Engineer: The target is a bacterial DUF3024 domain-containing protein, possibly just one domain of it: MLHQVNLSFKIRGNSVTIFENRAPWHEGIKERTSMKIAQFRYDEKSGKWRLHYPDRNERWHEYWDMEPTKRIGKILAEIDDDPTGIFWG

The starting nanobody, numbered sequentially: QVQLVESGGGLVQAGGSLRLSCAASGRTDSIIFSGWFRQAPGKEREFVAVVLVASGLTDYAHSVKGRFTISRDNAKNTVYLQMNSLKPEDTAVYYCAVLSDDSPGPLFSYWGQGTQVTVSS

Folding the sequences together gives this model.
């Protein structure tokens, strides 16, 4: 899933957000449509990364099916595998 | 456990181009993100560009988008920053940085020594 060409991401402070770019084929304007897919945040209190998912109102919630981890690679694997279907449907 | 060495900086006139290189050594198979940051005198270090190694996805600071291109040669463990249409405001020390899977702290834990880029009018 993370190898799709319609994806983008942004790194801001201690967070990384993954977006899917959903563009109608109308040239020039449509490419700005981005859907939130996943976010992971470094929690300074625990020293670990916490994975988040967006609800239908694009608000972030902690992803319970994975414990916080020091290893971003585990977070990326969880997003890609998506065992609960919450990131990709 | 990752060492980074930047090269390619120098003096260039406004409108010119430079290509920065960052060679990584050590535990390079654990690198998740490779990126470029910069720091002008008296200012805080700021994000410039980043690539997600596994997928090749990129992101850029708004101030450089369309002018700068980050790329990576995975076989050489080297990340590049192609800087075109340079402006005096791009004058800074440019740092290569990586986030490894085993990083002990915040997002980018391994940094190069930096390379000076100076853009004259």
């Amino acid at each position: 899933m993370l190898h799709q060409v319609n994806l983008s991401f942004k790194i801001r402070g201690n967070s990384v957000t993954i977006f899917e770019n959903r563009a109608p084929w109308h040239e020039g304007i449509k490419e700005r449509t981005s859907m939130k897919i996943a976010q992971f945040r470094y929690d300074e209190k625990s020293g670990k990364w916490r994975l988040h998912y967006p609800d239908r109102n694009e608000r972030w919630h902690e992803y319970w099916d994975m414990e916080p981890t020091k290893r971003i690679g585990k977070i990326l694997a969880e997003i890609d595998d998506d065992p609960t279907g919450i990131f990709w449907g | 456990q990752v060492q980074l060495v930047e090269s390619g900086g120098g003096l260039v006139q406004a409108g010119g181009s430079l290509r920065l290189s960052c060679a990584a050594s050590g535990r390079t198979d654990s690198i998740i993100f490779s990126g470029w940051f910069r720091q002008a005198p008296g200012k805080e270090r700021e994000f410039v560009a980043v690539v997600l190694v596994a997928s090749g996805l990129t992101d850029y600071a708004h101030s450089v988008k369309g002018r700068f291109t980050i790329s990576r040669d995975n076989a050489k463990n080297t990340v590049y920053l192609q800087m075109n249409s340079l402006k005096p405001e791009d004058t800074a020390v440019y740092y290569c940085a990586v986030l490894s899977d085993d990083s002990p702290g915040p997002l980018f834990s391994y940094w190069g020594q930096g390379t000076q880029v100076t853009v004259s009018s």

Analyst: All structures and binding effects here are computed estimates, untested by experiment.

Engineer: Is binding impaired by P104S with L107F?

Analyst: No, it's predicted to be preserved, so the starting design remains the incumbent. In CDR3, Ser104 makes a backbone hydrogen bond with target Tyr42, which proline only grazed. Phe107 keeps leucine's contacts with target Ile11 and Trp49 and adds Val16, so an aromatic ring appears to fit.

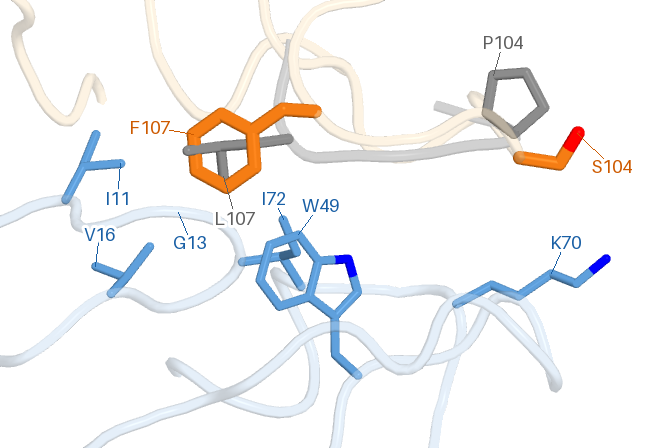
L107F and P104S near target Ile11, Val16 and Trp49, with old side chains gray, new ones orange and target residues blue. The close-ups each come from a single predicted structure, whose polar contacts are dashed; the description keeps to bonds found in a majority of the models.

Engineer: What impact do L57Y and L99P have on binding strength?

Analyst: Predicted strength decreases. The incumbent's Leu57, in CDR2, rests against target Leu7 and Phe9, and its Leu99, in CDR3, against target Ile72. The variant can't be placed reliably. Tyrosine's bulk or proline's backbone constraint could be responsible.

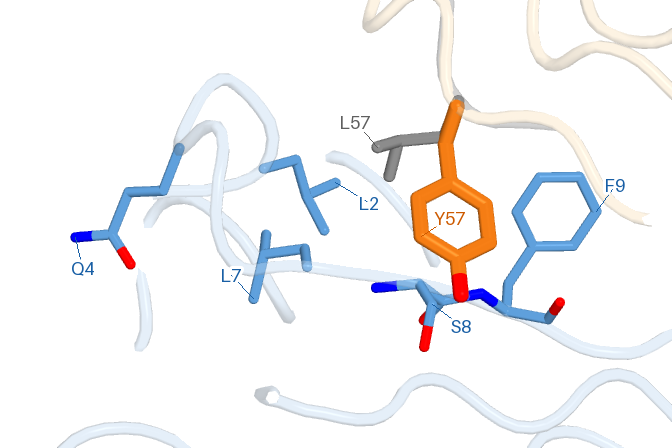
L57Y overlaid on the incumbent's pose, near target Leu7 and Phe9.

Engineer: Would L57I with P104L strengthen the grip?

Analyst: No, the modeled grip weakens, with no dependable pose. Isoleucine branches closer to the backbone than leucine and may sit poorly on target Leu7 and Phe9. Binder Pro104 has little contact to lose, but may help shape CDR3.

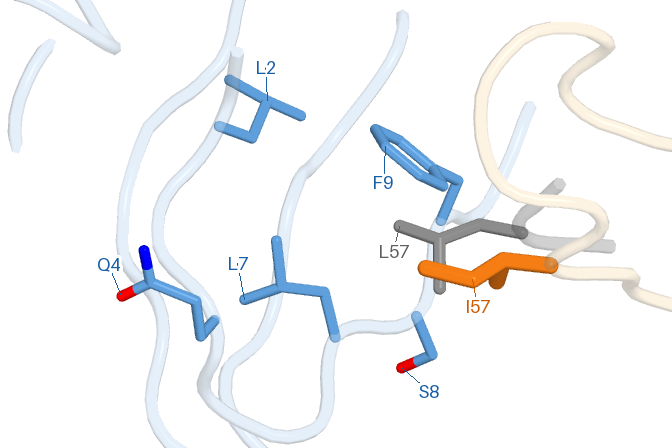
L57I beside target Leu7 and Phe9.

Engineer: Might the A54S, F108W variant be expected to bind more poorly?

Analyst: No, it should bind better, and it becomes the incumbent. Trp108 in CDR3 meets target Ile11 as phenylalanine did, perhaps covering it more fully. In CDR2, Ala54 brushed target His3, whereas Ser54 has no consistent partner, and binder Asp59 loses contact with target Phe9. These contacts don't clearly explain the gain.

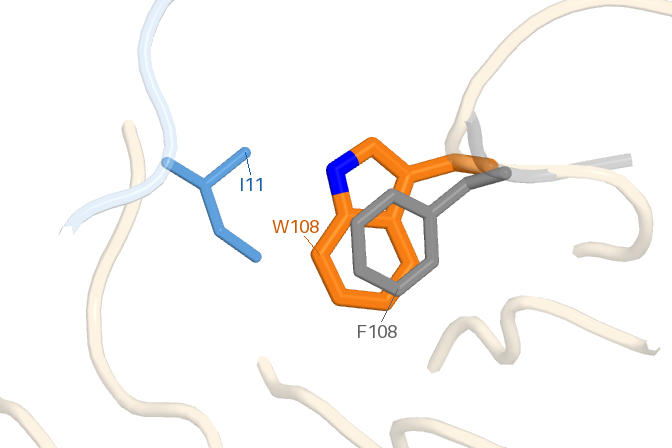
F108W beside target Ile11.

Engineer: Do L52V, D101L and P106V make it bind better?

Analyst: No, it's predicted to bind far worse, and its placement is uncertain. The incumbent's Leu52 lies on target Phe9 and its Pro106 on target Tyr42. Its Asp101 touches target Arg71 and hydrogen-bonds to the backbone of Ile72 and Gly73. A leucine side chain can't make those bonds, though any of the mutations may contribute.

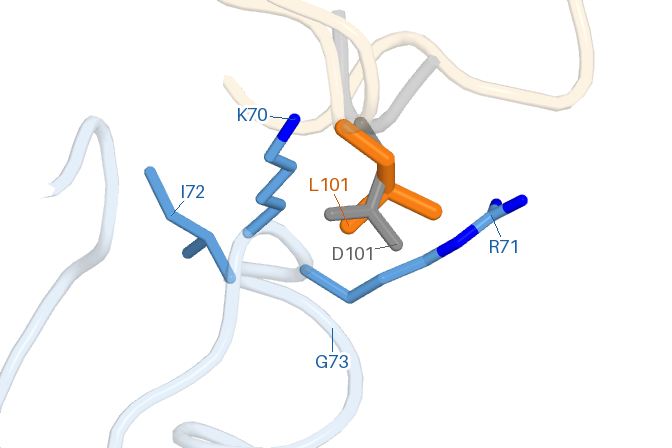
D101L overlaid on the incumbent's pose, near target Arg71, Ile72 and Gly73.

Engineer: Is T58I worth synthesizing for tighter binding?

Analyst: Probably not; predicted binding looks unchanged, and the incumbent stays. Threonine and isoleucine at this CDR2 position both just skim target Phe9, so the added hydrophobicity probably has little to work with.

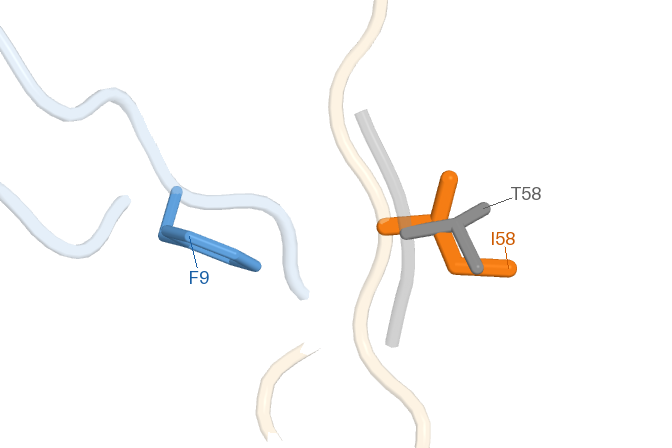
T58I near target Phe9.

Engineer: Does V50E impair binding?

Analyst: Yes, in the prediction. Val50 in CDR2 contacts target Phe9 and Ile11, while glutamate keeps only Ile11. Binder Asp59 also stops packing against target Lys10, although binder Ile32 picks up target Ile72. Burying a charge beside nonpolar side chains is probably costly.

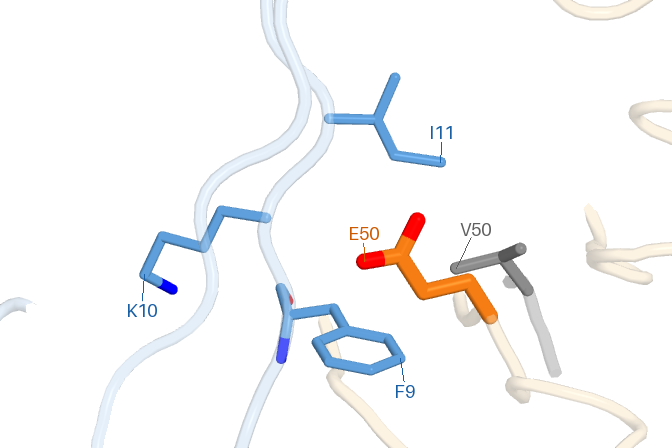
V50E beside target Phe9, Lys10 and Ile11.

Engineer: How do F33L and L107H affect binding strength?

Analyst: It's predicted to fall sharply, with no trustworthy pose. The incumbent's Phe33, in CDR1, spans target Phe9, Ile11 and Val16, and its Leu107 meets target Ile11, Asn14 and Trp49. Shrinking one and making the other polar plausibly undermines their shared hydrophobic patch.

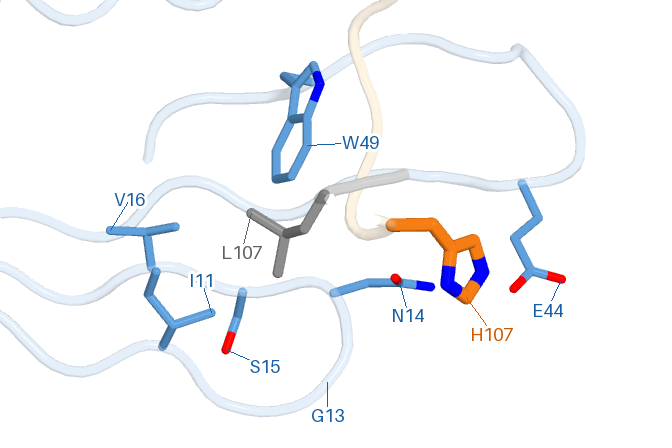
L107H overlaid on the incumbent's pose, near target Ile11, Asn14 and Trp49.

Engineer: Would S103A with L107M tighten the hold on the target?

Analyst: Yes, the modeled hold strengthens, making this the incumbent. Neither serine nor alanine at binder position 103 has a lasting target contact. Met107 keeps target Ile11 and Trp49 but drops Asn14, and binder Ile32 gains target Ile72. Flexible methionine may settle better on that nonpolar surface, but its effect isn't isolated.

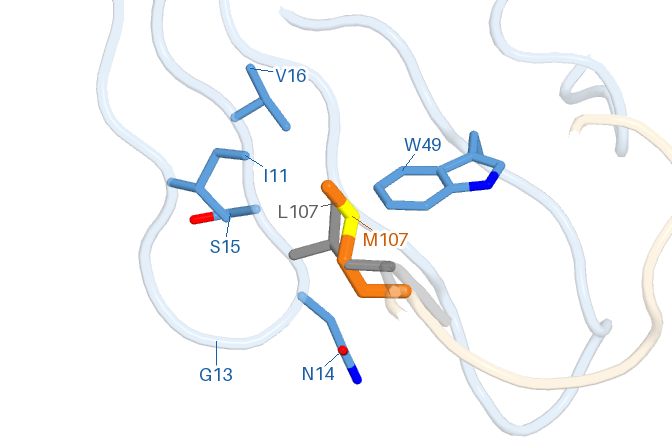
L107M beside target Ile11, Asn14 and Trp49.

Engineer: Should I expect poorer binding from L57I, D101T and M107L?

Analyst: Yes, much poorer binding is expected, and no clear pose emerges. Leucine at 107 worked in earlier designs, so suspicion falls more on the others. Ile57 may disturb packing on target Leu7 and Phe9. Thr101 can't form the incumbent's salt bridge to target Arg71 and may be too short for the neighboring backbone hydrogen bonds.

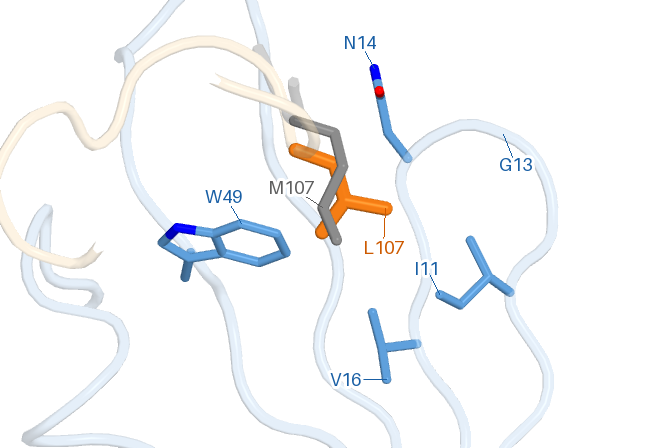
M107L near target Ile11 and Trp49.

Engineer: Does F33E with D101L improve binding?

Analyst: No, predicted binding is far worse, without a credible pose. Glutamate puts a charge where binder Phe33 covered target Phe9, Ile11 and Val16. Leucine removes the polar group that engaged target Arg71 and the Ile72 and Gly73 backbone. Both look chemically mismatched.

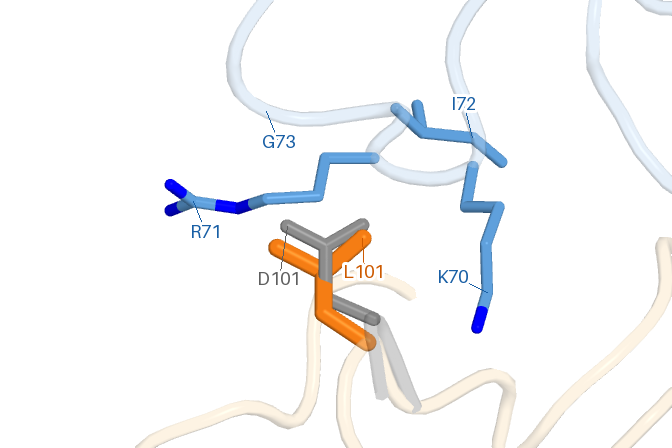
D101L superimposed on the incumbent's pose, beside target Arg71, Ile72 and Gly73.

Engineer: For tighter binding, is L57V with T58F worth making?

Analyst: No, it's predicted to bind much worse, and its position is unresolved. Valine may fall short of target Leu7 and Phe9, which binder Leu57 reaches. Phenylalanine also adds considerable bulk where Thr58 was only at the fringe of target Phe9.

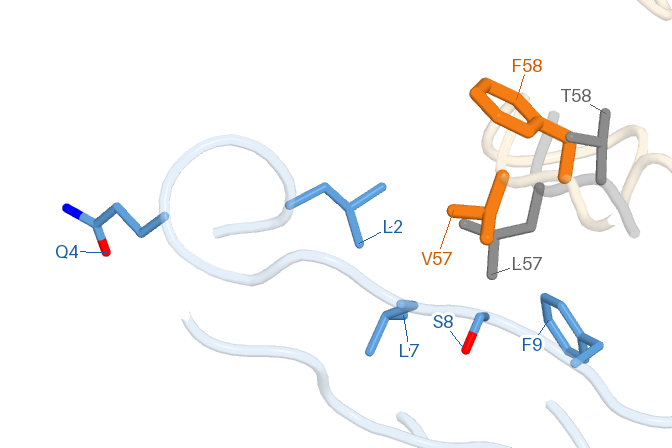
L57V and T58F near target Leu7 and Phe9.

Engineer: Is binding harmed by V50I with P106G?

Analyst: Yes, severely, in the model. Ile50 keeps target Ile11 but loses Phe9, and Gly106 scarcely reaches target Tyr42, where proline rested. Binder Phe33 loses target Ile11 and Val16, though Met107 gains target Asn14. Isoleucine may crowd the patch, while glycine may loosen CDR3.

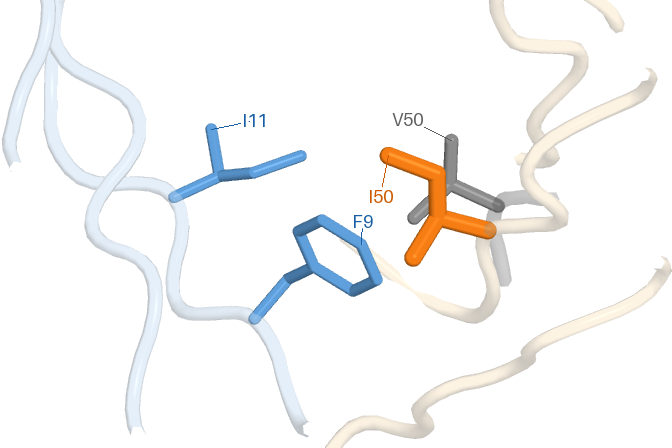
V50I beside target Phe9 and Ile11.

Engineer: What do L52T and D101N do to binding strength?

Analyst: Computed strength drops steeply. Asn101 retains the hydrogen bonds to target Ile72 and Gly73 but loses the Arg71 salt bridge. Thr52 still touches target Phe9, while binder Phe33 no longer does. New contacts from binder Asp59 to target Ile11, and Met107 to target Asn14 and Tyr42, don't compensate. Poorer coverage of Phe9 or the lost charge could explain it.

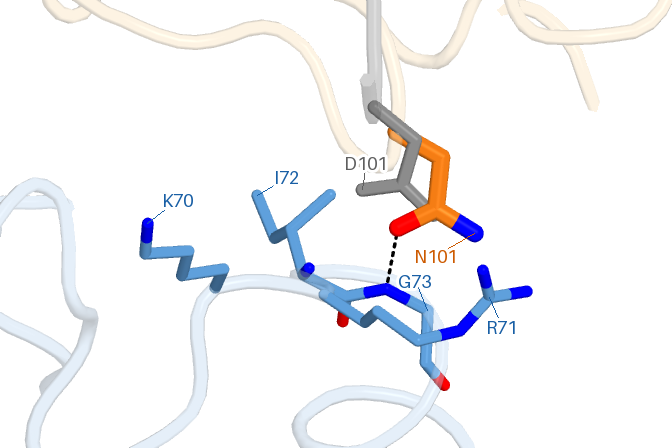
D101N beside target Arg71, Ile72 and Gly73.

Engineer: Would S55D with L57F give a firmer grip?

Analyst: No, the predicted grip is far weaker, and the pose is unreliable. Aspartate adds a charge where binder Ser55 lightly meets target Leu2 and His3. Phenylalanine is hydrophobic, but its flat ring may not fit leucine's place against target Leu7 and Phe9.

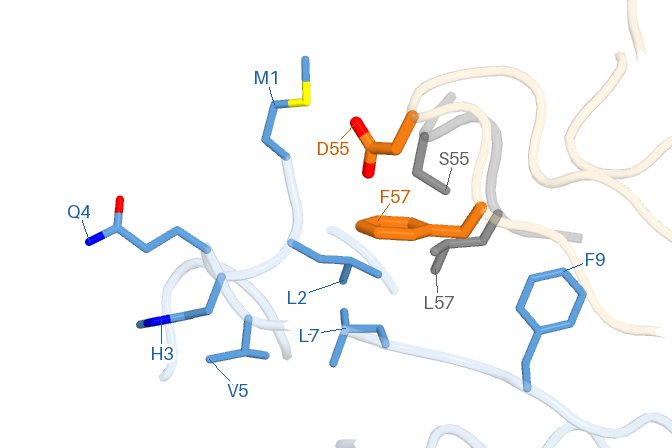
L57F and S55D near target Leu2, His3, Leu7 and Phe9.

Engineer: Might V50A bind more poorly?

Analyst: No, it's expected to bind better and takes over as the incumbent. Alanine keeps target Phe9 and gives up Ile11. Meanwhile binder Phe33 reaches target Phe40, Asp59 hydrogen-bonds to the target's Ile11 backbone, and Pro104 meets target Lys70. A smaller side chain seems to let its neighbors seat better, consistent with the losses involving glutamate and isoleucine.

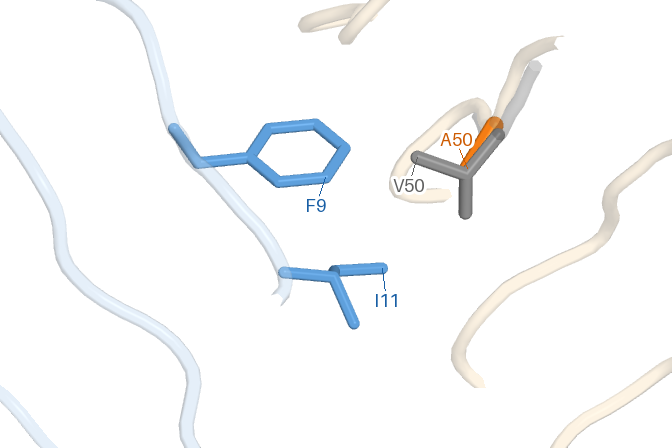
V50A beside target Phe9 and Ile11.

Engineer: Does D101N with A103V raise binding?

Analyst: No, predicted binding stays about the same, so the incumbent holds. Asn101 keeps the hydrogen bonds to target Ile72 and Gly73 and adds a backbone hydrogen bond with Arg71, which Val103 just brushes. This incumbent shows no Arg71 salt bridge to lose. Hydrogen bonding may therefore matter more than charge at 101, casting more suspicion on L52T earlier.

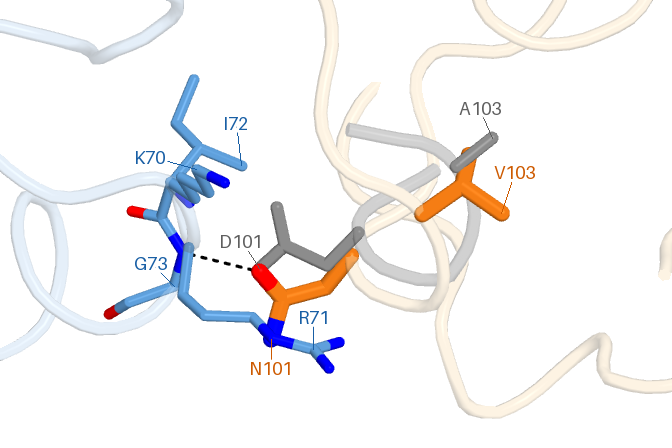
D101N and A103V near target Arg71, Ile72 and Gly73.

Engineer: Is L57R with D59N worth synthesizing for a tighter binder?

Analyst: No, it's expected to bind far worse. Arg57 keeps target Leu7 and Phe9, adds Val5, and hydrogen-bonds to the backbone of Gln4, Val5 and Leu7. But Asn59 loses the salt bridge to target Lys10, and binder Phe33 loses target Phe40. The new bonds may not repay the lost charge pairing or the cost of partly burying arginine.

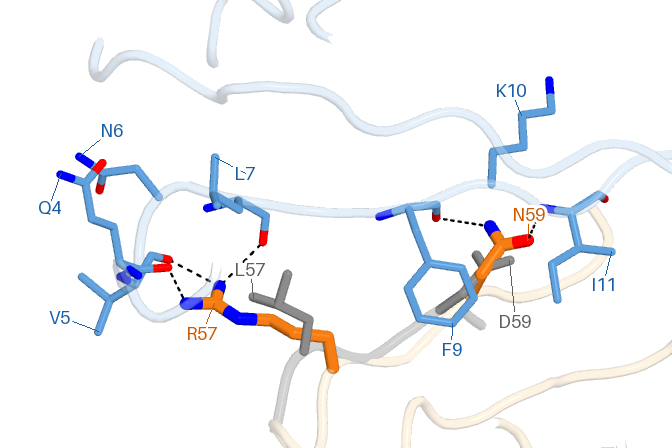
L57R and D59N near target Val5, Leu7, Phe9 and Lys10.

Engineer: Is binding impaired by S55A, L99K and M107F?

Analyst: Not at all; it's predicted to be enhanced, and this becomes the incumbent. The partners are unchanged: Ala55 meets target Leu2, Lys99 meets target Ile72, and Phe107 meets target Ile11, Val16 and Trp49, keeping a backbone hydrogen bond with Asn14. Lysine's carbon chain can stand in for leucine, and phenylalanine may fill its site better, but the contacts don't single out a cause.

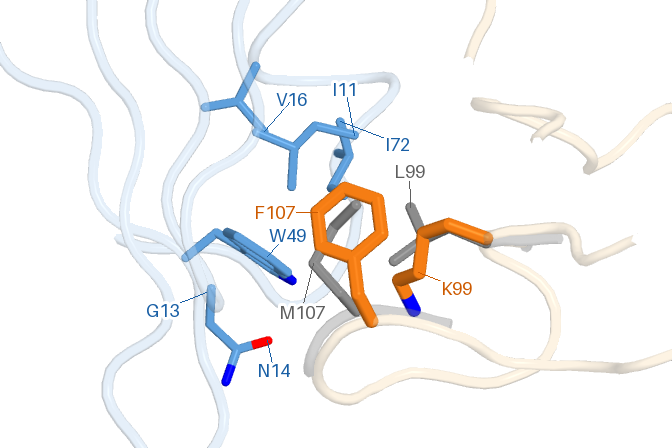
M107F and L99K near target Ile11, Val16, Trp49 and Ile72.

Engineer: Which design is best overall?

Analyst: That one, carrying V50A, A54S, S55A, L99K, S103A, L107F and F108W. It's predicted to bind far better than the start, with a confidently modeled interface: QVQLVESGGGLVQAGGSLRLSCAASGRTDSIIFSGWFRQAPGKEREFVAAVLVSAGLTDYAHSVKGRFTISRDNAKNTVYLQMNSLKPEDTAVYYCAVKSDDAPGPFWSYWGQGTQVTVSS

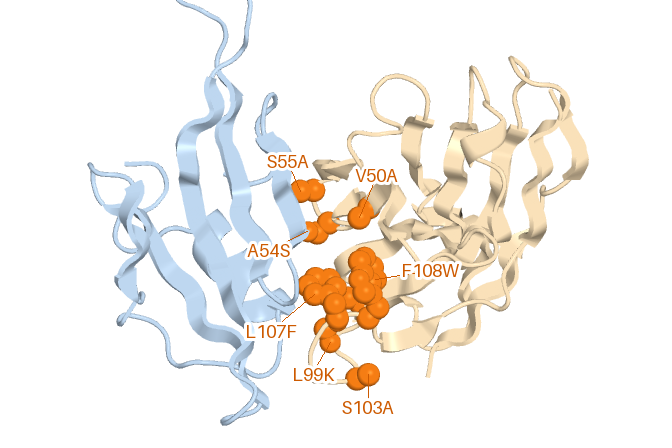
The final complex, with the target pale blue, the binder pale orange and side chains that differ from the start as orange spheres.

Engineer: What does this target want from a binder?

Analyst: The predictions favor nonpolar coverage of its strand residues Leu7, Phe9, Ile11, Val16, Phe40 and Trp49. The binder supplies aromatics at 33, 107 and 108, leucines at 52 and 57, and a small alanine at 50. Methionine also serves at 107. Binder Pro106 covers target Tyr42, while Ile32 and Lys99 flank target Ile72.

They also favor binder Asp59 paired with target Lys10, and a hydrogen-bond acceptor at 101, aspartate or possibly asparagine, facing the target's Ile72 and Gly73 backbone.

They disfavor charge or extra bulk at 50, leucine or threonine at 101, and replacing Phe33, Leu52, Leu57 or Pro106. Every design altering Leu57 fares worse, even with similar side chains. Apart from V50E, though, these warnings come from combined mutations, so individual blame remains uncertain.